The surface that this binder covers on ATP phosphoribosyltransferase from Acidobacteriota is built from a short helix, neighboring strands and the loops around them. It mixes nonpolar side chains with charged groups and exposed backbone. All structures and binding effects described here are computed, and none has been measured.

The target sequence is: MVTLALPKGRLFEPVTALLEQGGFSVAAALRSNPRRLVLEDGELRVVVVKDADVPAYVSQGVADGGFVGLDHILEAGADLLRLRRFSFGQCRMCLLARGDRPVPSMTKPFRLATKYPRLAQKLLRQRGLWAEVVPLAGSVELAATLDLAPLVLDLVETGTTLRENGLMIVETWLSVAPYFVANRGSWATGFEALRAVLHRLGGGHEELSDH

The starting 64-residue minibinder is: GLSDEDEELLDAAEEFMRAMGVDEDVIDEIIDAARRRDRRAVERLLRKNGLPLFRKAVKYFFDR

Backbone model:
Amino acid sequence: MVTLALPKGRLFEPVTALLEQGGFSVAAALRSNPRRLVLEDGELRVVVVKDADVPAYVSQGVADGGFVGLDHILEAGADLLRLRRFSFGQCRMCLLARGDRPVPSMTKPFRLATKYPRLAQKLLRQRGLWAEVVPLAGSVELAATLDLAPLVLDLVETGTTLRENGLMIVETWLSVAPYFVANRGSWATGFEALRAVLHRLGGGHEELSDH
Amino acid sequence: GLSDEDEELLDAAEEFMRAMGVDEDVIDEIIDAARRRDRRAVERLLRKNGLPLFRKAVKYFFDR
């Protein structure tokens, strides 16, 4: 029995579709029971959690593997294996500003609101930038709308919501793809079971490349 | 009553004040005044507590 952590957010539907295409009966159970947090059907036990929590569930061994975007992997800094990069659910981690004014200068310290404070600190450091990072759990777009932060760091997929809120992309700082991730210990002891699960998962079948 | 949009704006402002280290009692006073649509009380509380960065948020909330 392989236990997988599934994200509640934007990846829930494409991941469920991937499981369905792989012939896993749990996919139908997920679609019929959208409020269920734990489902077991056939070969898989599935735990449905917030996207941000998937890395911890996998790294701590609650799940043998899981599906999660690179944004949450890097934000958590969890000890886990990235086994497969998917072609679905691509987005970008972008620096955003209000479009109704000149782009704020970054040559001096500035305020940056984000859901990803640890990732933001790393990206700022890499770019030689200084910012007061304001961690928010809610909508960071509203921090820009309310003029509380001149710059925000958030995910952009299509830009439709961005434009509707009067925001523009200043820079793209990171390309974000979803990954299949695995617990290090589970990989060592359950390798064949995890490989069998991965073999049946189709979409964007790419081996993780070394950095 | 407050609209769903008004509630979202107040939640965002409250979270931002907390993230900036504003005292919870001050936050509660400001948010309560905003829920009452008491612009003068909100402006007074922001000024008293040294929170001028919220001036445009007040304008956005009350002028729309």

From the binder's first helix, Leu9 meets target Leu146, Ala12 meets Leu142, and Glu15 hydrogen-bonds to the backbone of Ala137 and Gly138. Binder Phe16 lies among target Arg111, Val134, Leu136, Ala143, Leu148 and Ala149. The binder's fourth helix contributes Phe54, Lys56, Ala57 and Tyr60. Every substitution is in the binder, and each mutant is compared with its parent, the best design up to that point.

Y60N, when placed in the parent, shifts predicted binding sharply for the worse. Binder Tyr60 rests against target Thr145, whereas the mutant cannot be positioned reliably. A short, polar amide probably lacks the nonpolar surface needed to cover this part of the target helix.

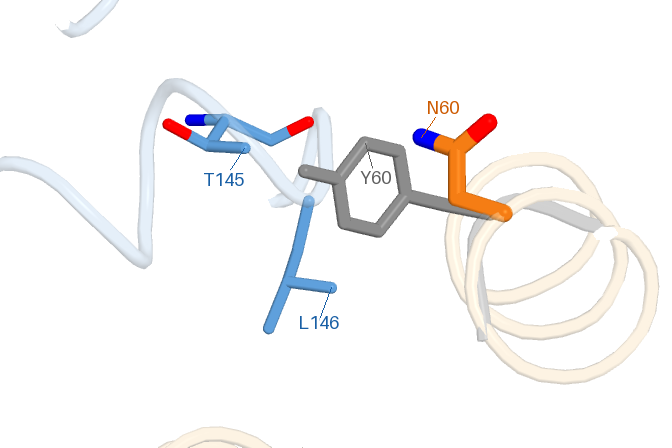
Y60N is laid onto the parent's pose near target Thr145 and Leu146, with the old side chain gray, the new one orange and target residues blue. These views use one predicted model apiece and draw its polar contacts as dashes; only those that persist from model to model count as bonds in the text.

The F54Y mutant is judged worse than the parent in modelled binding. Binder Phe54 touches target Leu148, and with tyrosine no dependable complex emerges. The added hydroxyl may be costly to accommodate in nonpolar surroundings.

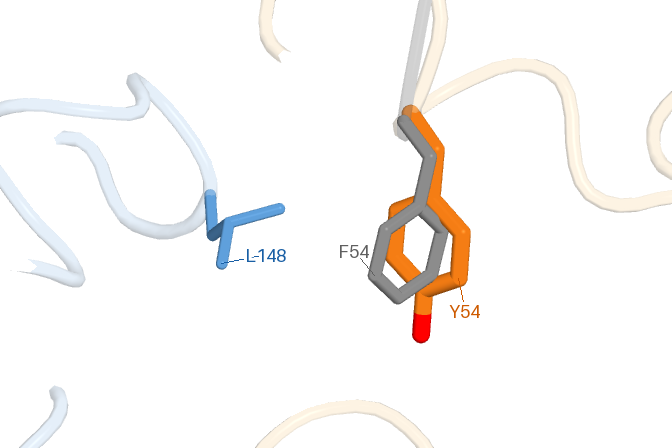
F54Y is shown with target Leu148.

For L9A, computed binding worsens greatly. Binder Leu9 reaches target Leu146, and the mutant's placement is uncertain. A lone methyl group presumably leaves a gap in the hydrophobic packing.

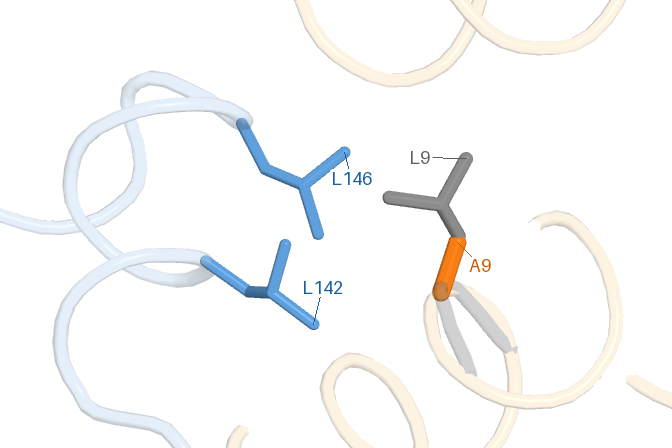
L9A is laid onto the parent's pose beside target Leu142 and Leu146.

With K56T, affinity will probably stay put, so the parent is retained. Binder Lys56 forms a salt bridge with target Asp147 but also sits near the positive Arg101. Threonine gives up both the attraction and the repulsion while lying against Leu146 and Asp147, and binder Glu8 gains contact with target Leu142. These changes may roughly cancel.

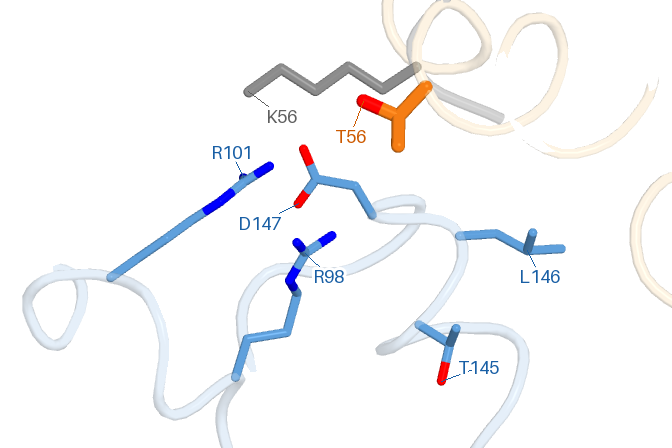
K56T is shown with target Arg101, Leu146 and Asp147.

The E8Y, A19E, F54E mutant shows far poorer predicted binding. In the parent, binder Glu8 grazes target Leu142, Ala19 brushes Val134 through Leu136, and Phe54 meets Leu148. The mutant has no trustworthy binding mode. New carboxylates beside nonpolar residues are a plausible cause, but the three effects cannot be separated.

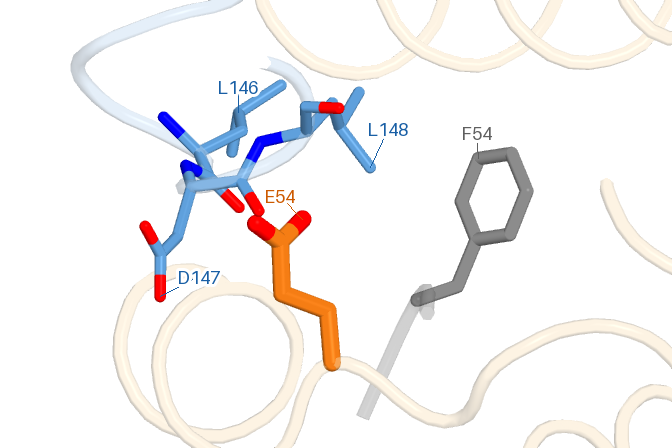
F54E is laid onto the parent's pose near target Leu146, Asp147 and Leu148.

A19L moves modelled binding strongly in the unfavorable direction. Binder Ala19, on the first helix, lies just within reach of target Val134, Pro135 and Leu136, and the leucine mutant finds no settled position. Light contact need not mean spare room, and the larger side chain may crowd the target.

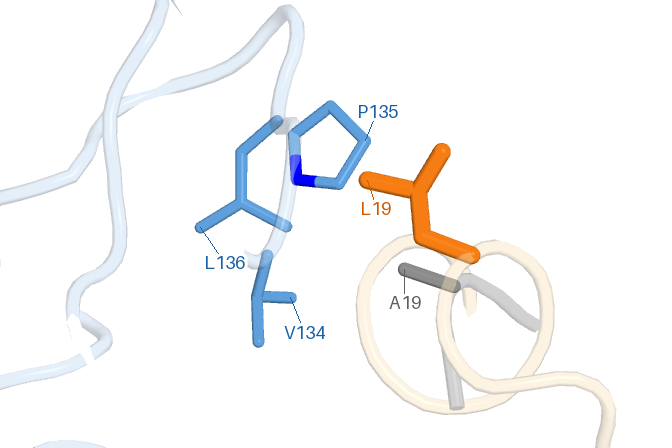
A19L is laid onto the parent's pose beside target Val134, Pro135 and Leu136.

Compared with the parent, the L9I mutant is predicted to bind better, and it becomes the new parent. Both side chains touch target Leu146, while binder Met20 loses its contact with target Glu132. The contacts do not explain the gain, though isoleucine's different branching might give a closer fit.

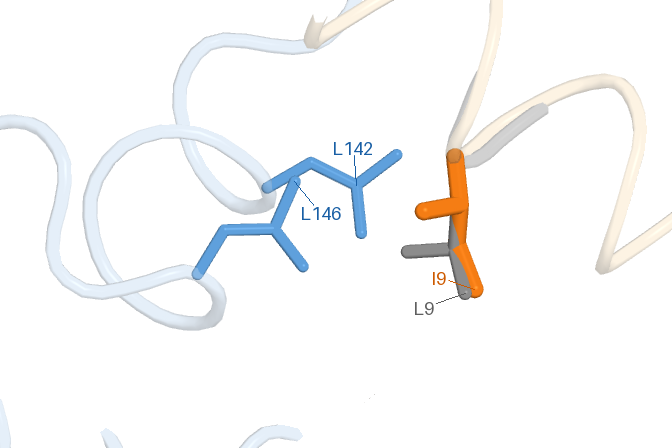
L9I is shown with target Leu142 and Leu146.

For A12V, computed binding improves greatly, and the substitution is carried forward. Binder Val12 keeps alanine's contact with target Leu142 and extends to Ser139, although binder Ile9 no longer rests on target Leu146. The extra methyl groups probably fill space that alanine leaves empty at the start of the target helix.

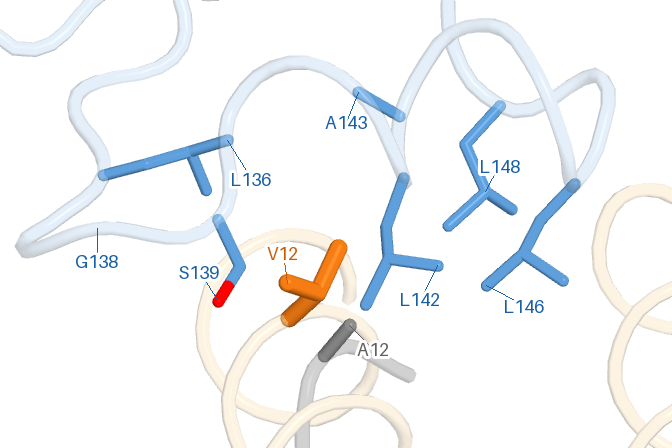
A12V is shown with target Ser139, Leu142 and their neighbors.

In the event of F16Y, K56L and A57F together, affinity is expected to fall steeply. In the parent, binder Phe16 occupies a largely nonpolar pocket, Lys56 pairs with target Asp147, and Ala57 sits against Leu146. The mutant cannot be placed with confidence. A buried hydroxyl, a lost ion pair or an oversized ring could each contribute.

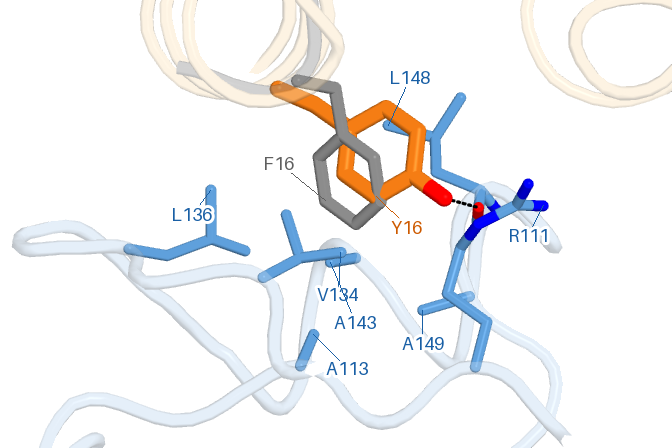
F16Y is shown among target Arg111, Val134, Leu136 and Leu148.

The V12A, M17L, L53I mutant shows much weaker modelled binding. Binder residue 12 loses target Ser139, residue 17 has no stable target contact in either form, and Ile53 adds Arg111 to leucine's contact with Leu148. Among other shifts, binder Ile9 regains target Leu146 while binder Ala57 loses it. Undoing the favorable valine is the likeliest cause, though the other substitutions may share in it.

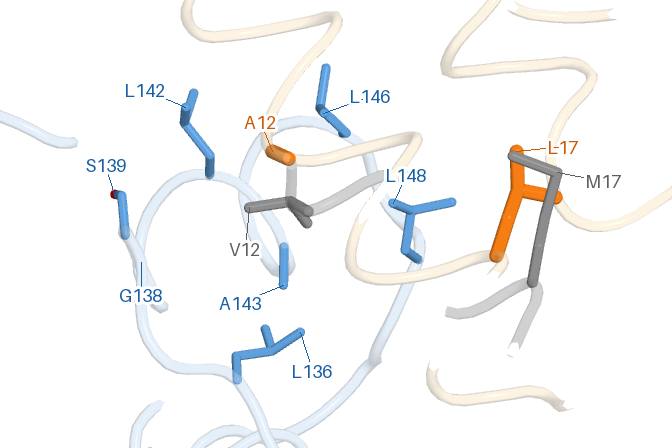
The V12A and M17L substitutions are shown with target Ser139, Leu142 and nearby residues.

E8F, A19S and L53F, when placed in the parent, lower predicted binding severely. The original binder residues touch target Ser139, Val134 and Leu148, respectively, and the mutant yields no reliable arrangement. Bulky rings may disturb the fit, or serine may suit Val134 poorly.

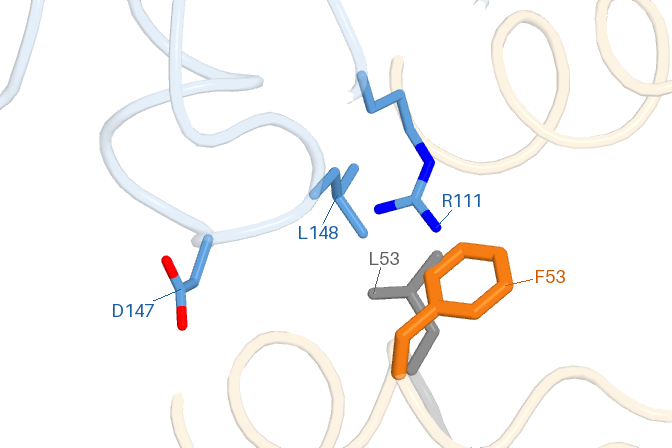
L53F is shown with target Arg111, Asp147 and Leu148.

The F16V, F54Y, K56T mutant is judged far worse in computed binding. Binder Val16 retains only target Leu136 and Leu148 from the broad pocket that phenylalanine fills. Tyr54 loses Leu148, and Thr56 forgoes the salt bridge. New contacts from the binder's first helix evidently fail to compensate. In an earlier parent K56T alone is neutral and F54Y is harmful, so the underfilled pocket probably adds to the tyrosine's cost.

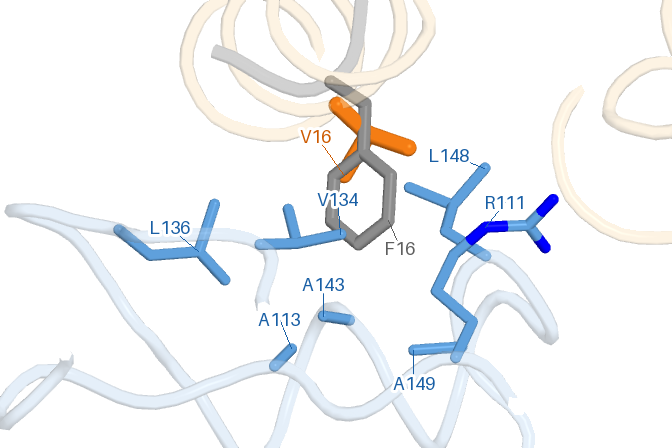
F16V is shown among target Arg111, Val134, Leu136, Ala143 and Leu148.

For E8K, K56N and Y60I together, predicted binding improves, and all three enter the parent. Binder Lys8 only skims target Ser139 and Leu142, whereas glutamate lies against Ser139. Asn56 replaces the salt bridge to target Asp147 with a hydrogen bond and removes a positive charge near Arg98 and Arg101. Ile60 preserves tyrosine's contact with Leu146 in this parent, and binder Ile9 returns to that leucine. Keeping a polar partner for Asp147 without repulsion is a reasonable explanation, but the gain belongs to the combination.

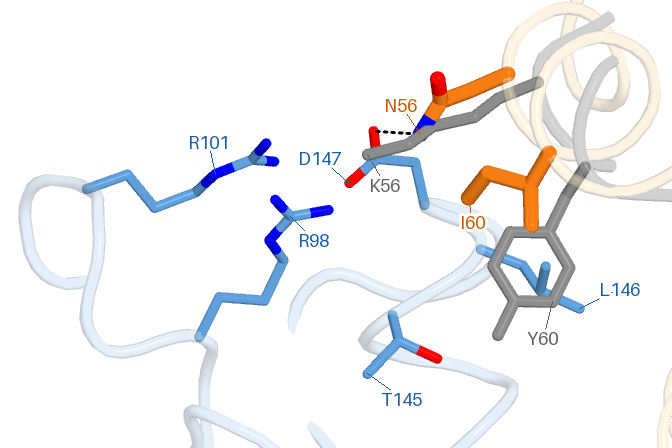
K56N and Y60I are shown with target Arg98, Arg101, Leu146 and Asp147.

With G1S, E15Q and V42A, affinity is expected to remain about the same, and the parent stands. Binder positions 1 and 42, in a loop and the third helix, make no lasting target contact before or after. Gln15, like glutamate, lies on target Leu136 and hydrogen-bonds to the Ala137 backbone, suggesting that this interaction needs no charge.

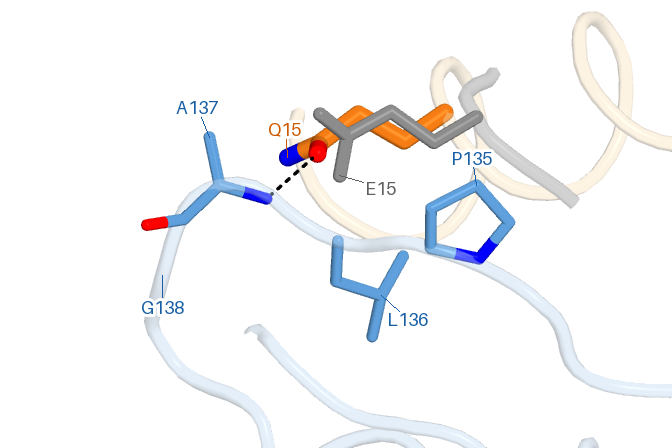
E15Q is shown with target Leu136 and Ala137.

The N56V mutant shows poorer predicted binding. Valine touches target Leu146 and Asp147 but cannot make asparagine's hydrogen bond. Binder Val12 and Glu15 gain contacts, while binder Phe16 loses target Ala113 and Ala143, and binder Leu53 loses target Arg111. Nonpolar contact seems an inadequate replacement for the bond to the carboxylate.

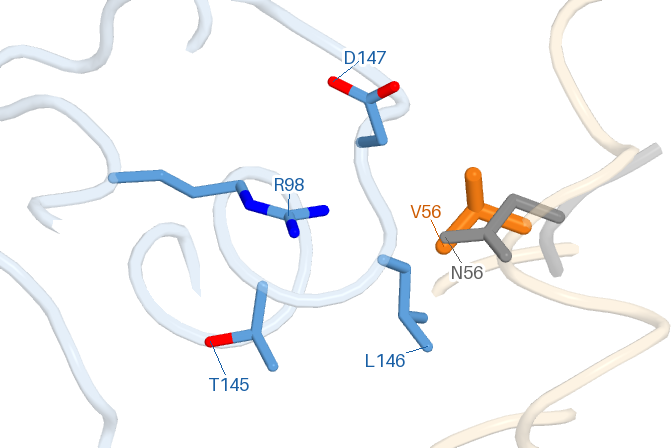
N56V is shown with target Leu146 and Asp147.

K8Q, E15Y and A57I shift modelled binding heavily for the worse. The parent's Lys8 is marginal to the interface, its Glu15 bonds to the target backbone at Ala137, and its Ala57 meets target Leu146. The mutant's orientation is unresolved. Loss of the backbone bond or crowding at position 57 could be responsible.

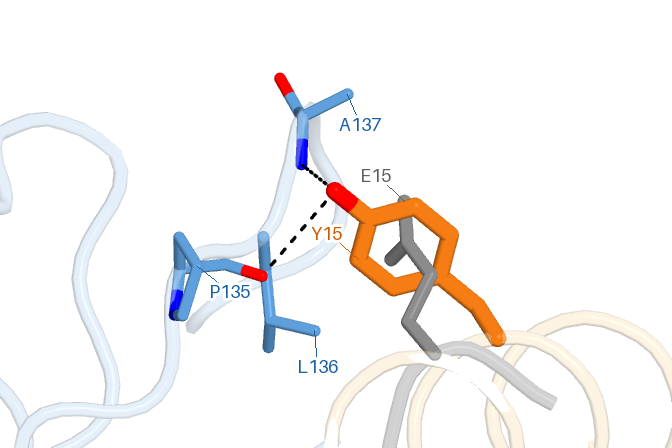
E15Y is shown with target Pro135, Leu136 and Ala137.

Set against the parent, the N56G mutant is computed to bind less well. Glycine gives up target Asp147 and only brushes Leu146, and binder Phe16 loses target Ala149. As with valine, the missing hydrogen bond is a likely cause, and glycine may also loosen the fourth helix.

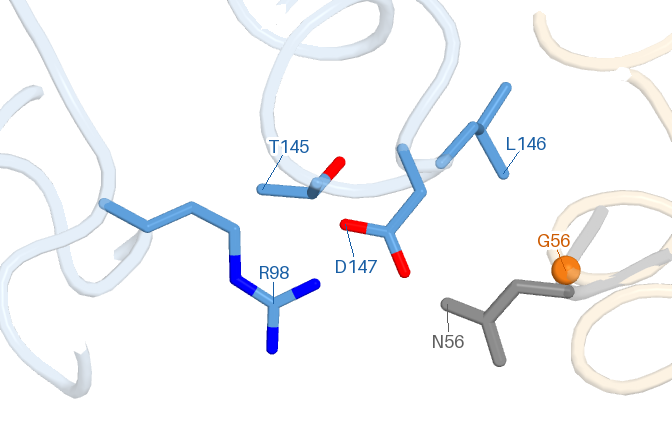
N56G is shown with target Leu146 and Asp147.

The best design overall carries E8K, L9I, A12V, K56N and Y60I. It is predicted to bind far better than the starting design, with a confidently modelled interface.

Its sequence is: GLSDEDEKILDVAEEFMRAMGVDEDVIDEIIDAARRRDRRAVERLLRKNGLPLFRNAVKIFFDR

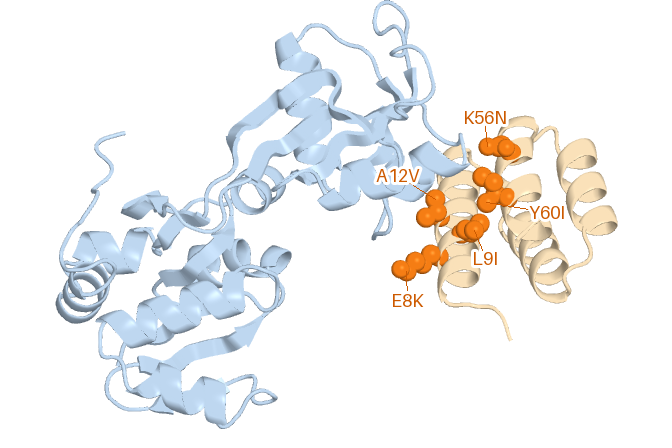
The final complex is shown with the target pale blue, the binder pale orange and the side chains that differ from the start as orange spheres.

The predictions favor a closely fitted nonpolar core. Binder Phe16 fills the pocket around target Val134, Leu136 and Leu148, with Val12 against Leu136 and Leu142. Binder Ile9, Ala57 and Ile60 surround target Leu146, while Leu53 and Phe54 cover Leu148. Positions 9 and 12 prefer branched aliphatic side chains, and position 60 accepts a sizeable hydrophobic one. At the polar margins, the predictions favor glutamate or glutamine at binder position 15 for the target's Ala137 backbone, and asparagine at 56 for target Asp147.

The substitutions to avoid are alanine at 9, leucine at 19, tyrosine at 54, asparagine at 60, and valine or glycine in place of Asn56. Returning Val12 to alanine also appears costly. Replacing Phe16 or enlarging Ala57 looks unfavorable too, although that evidence comes only from combined substitutions.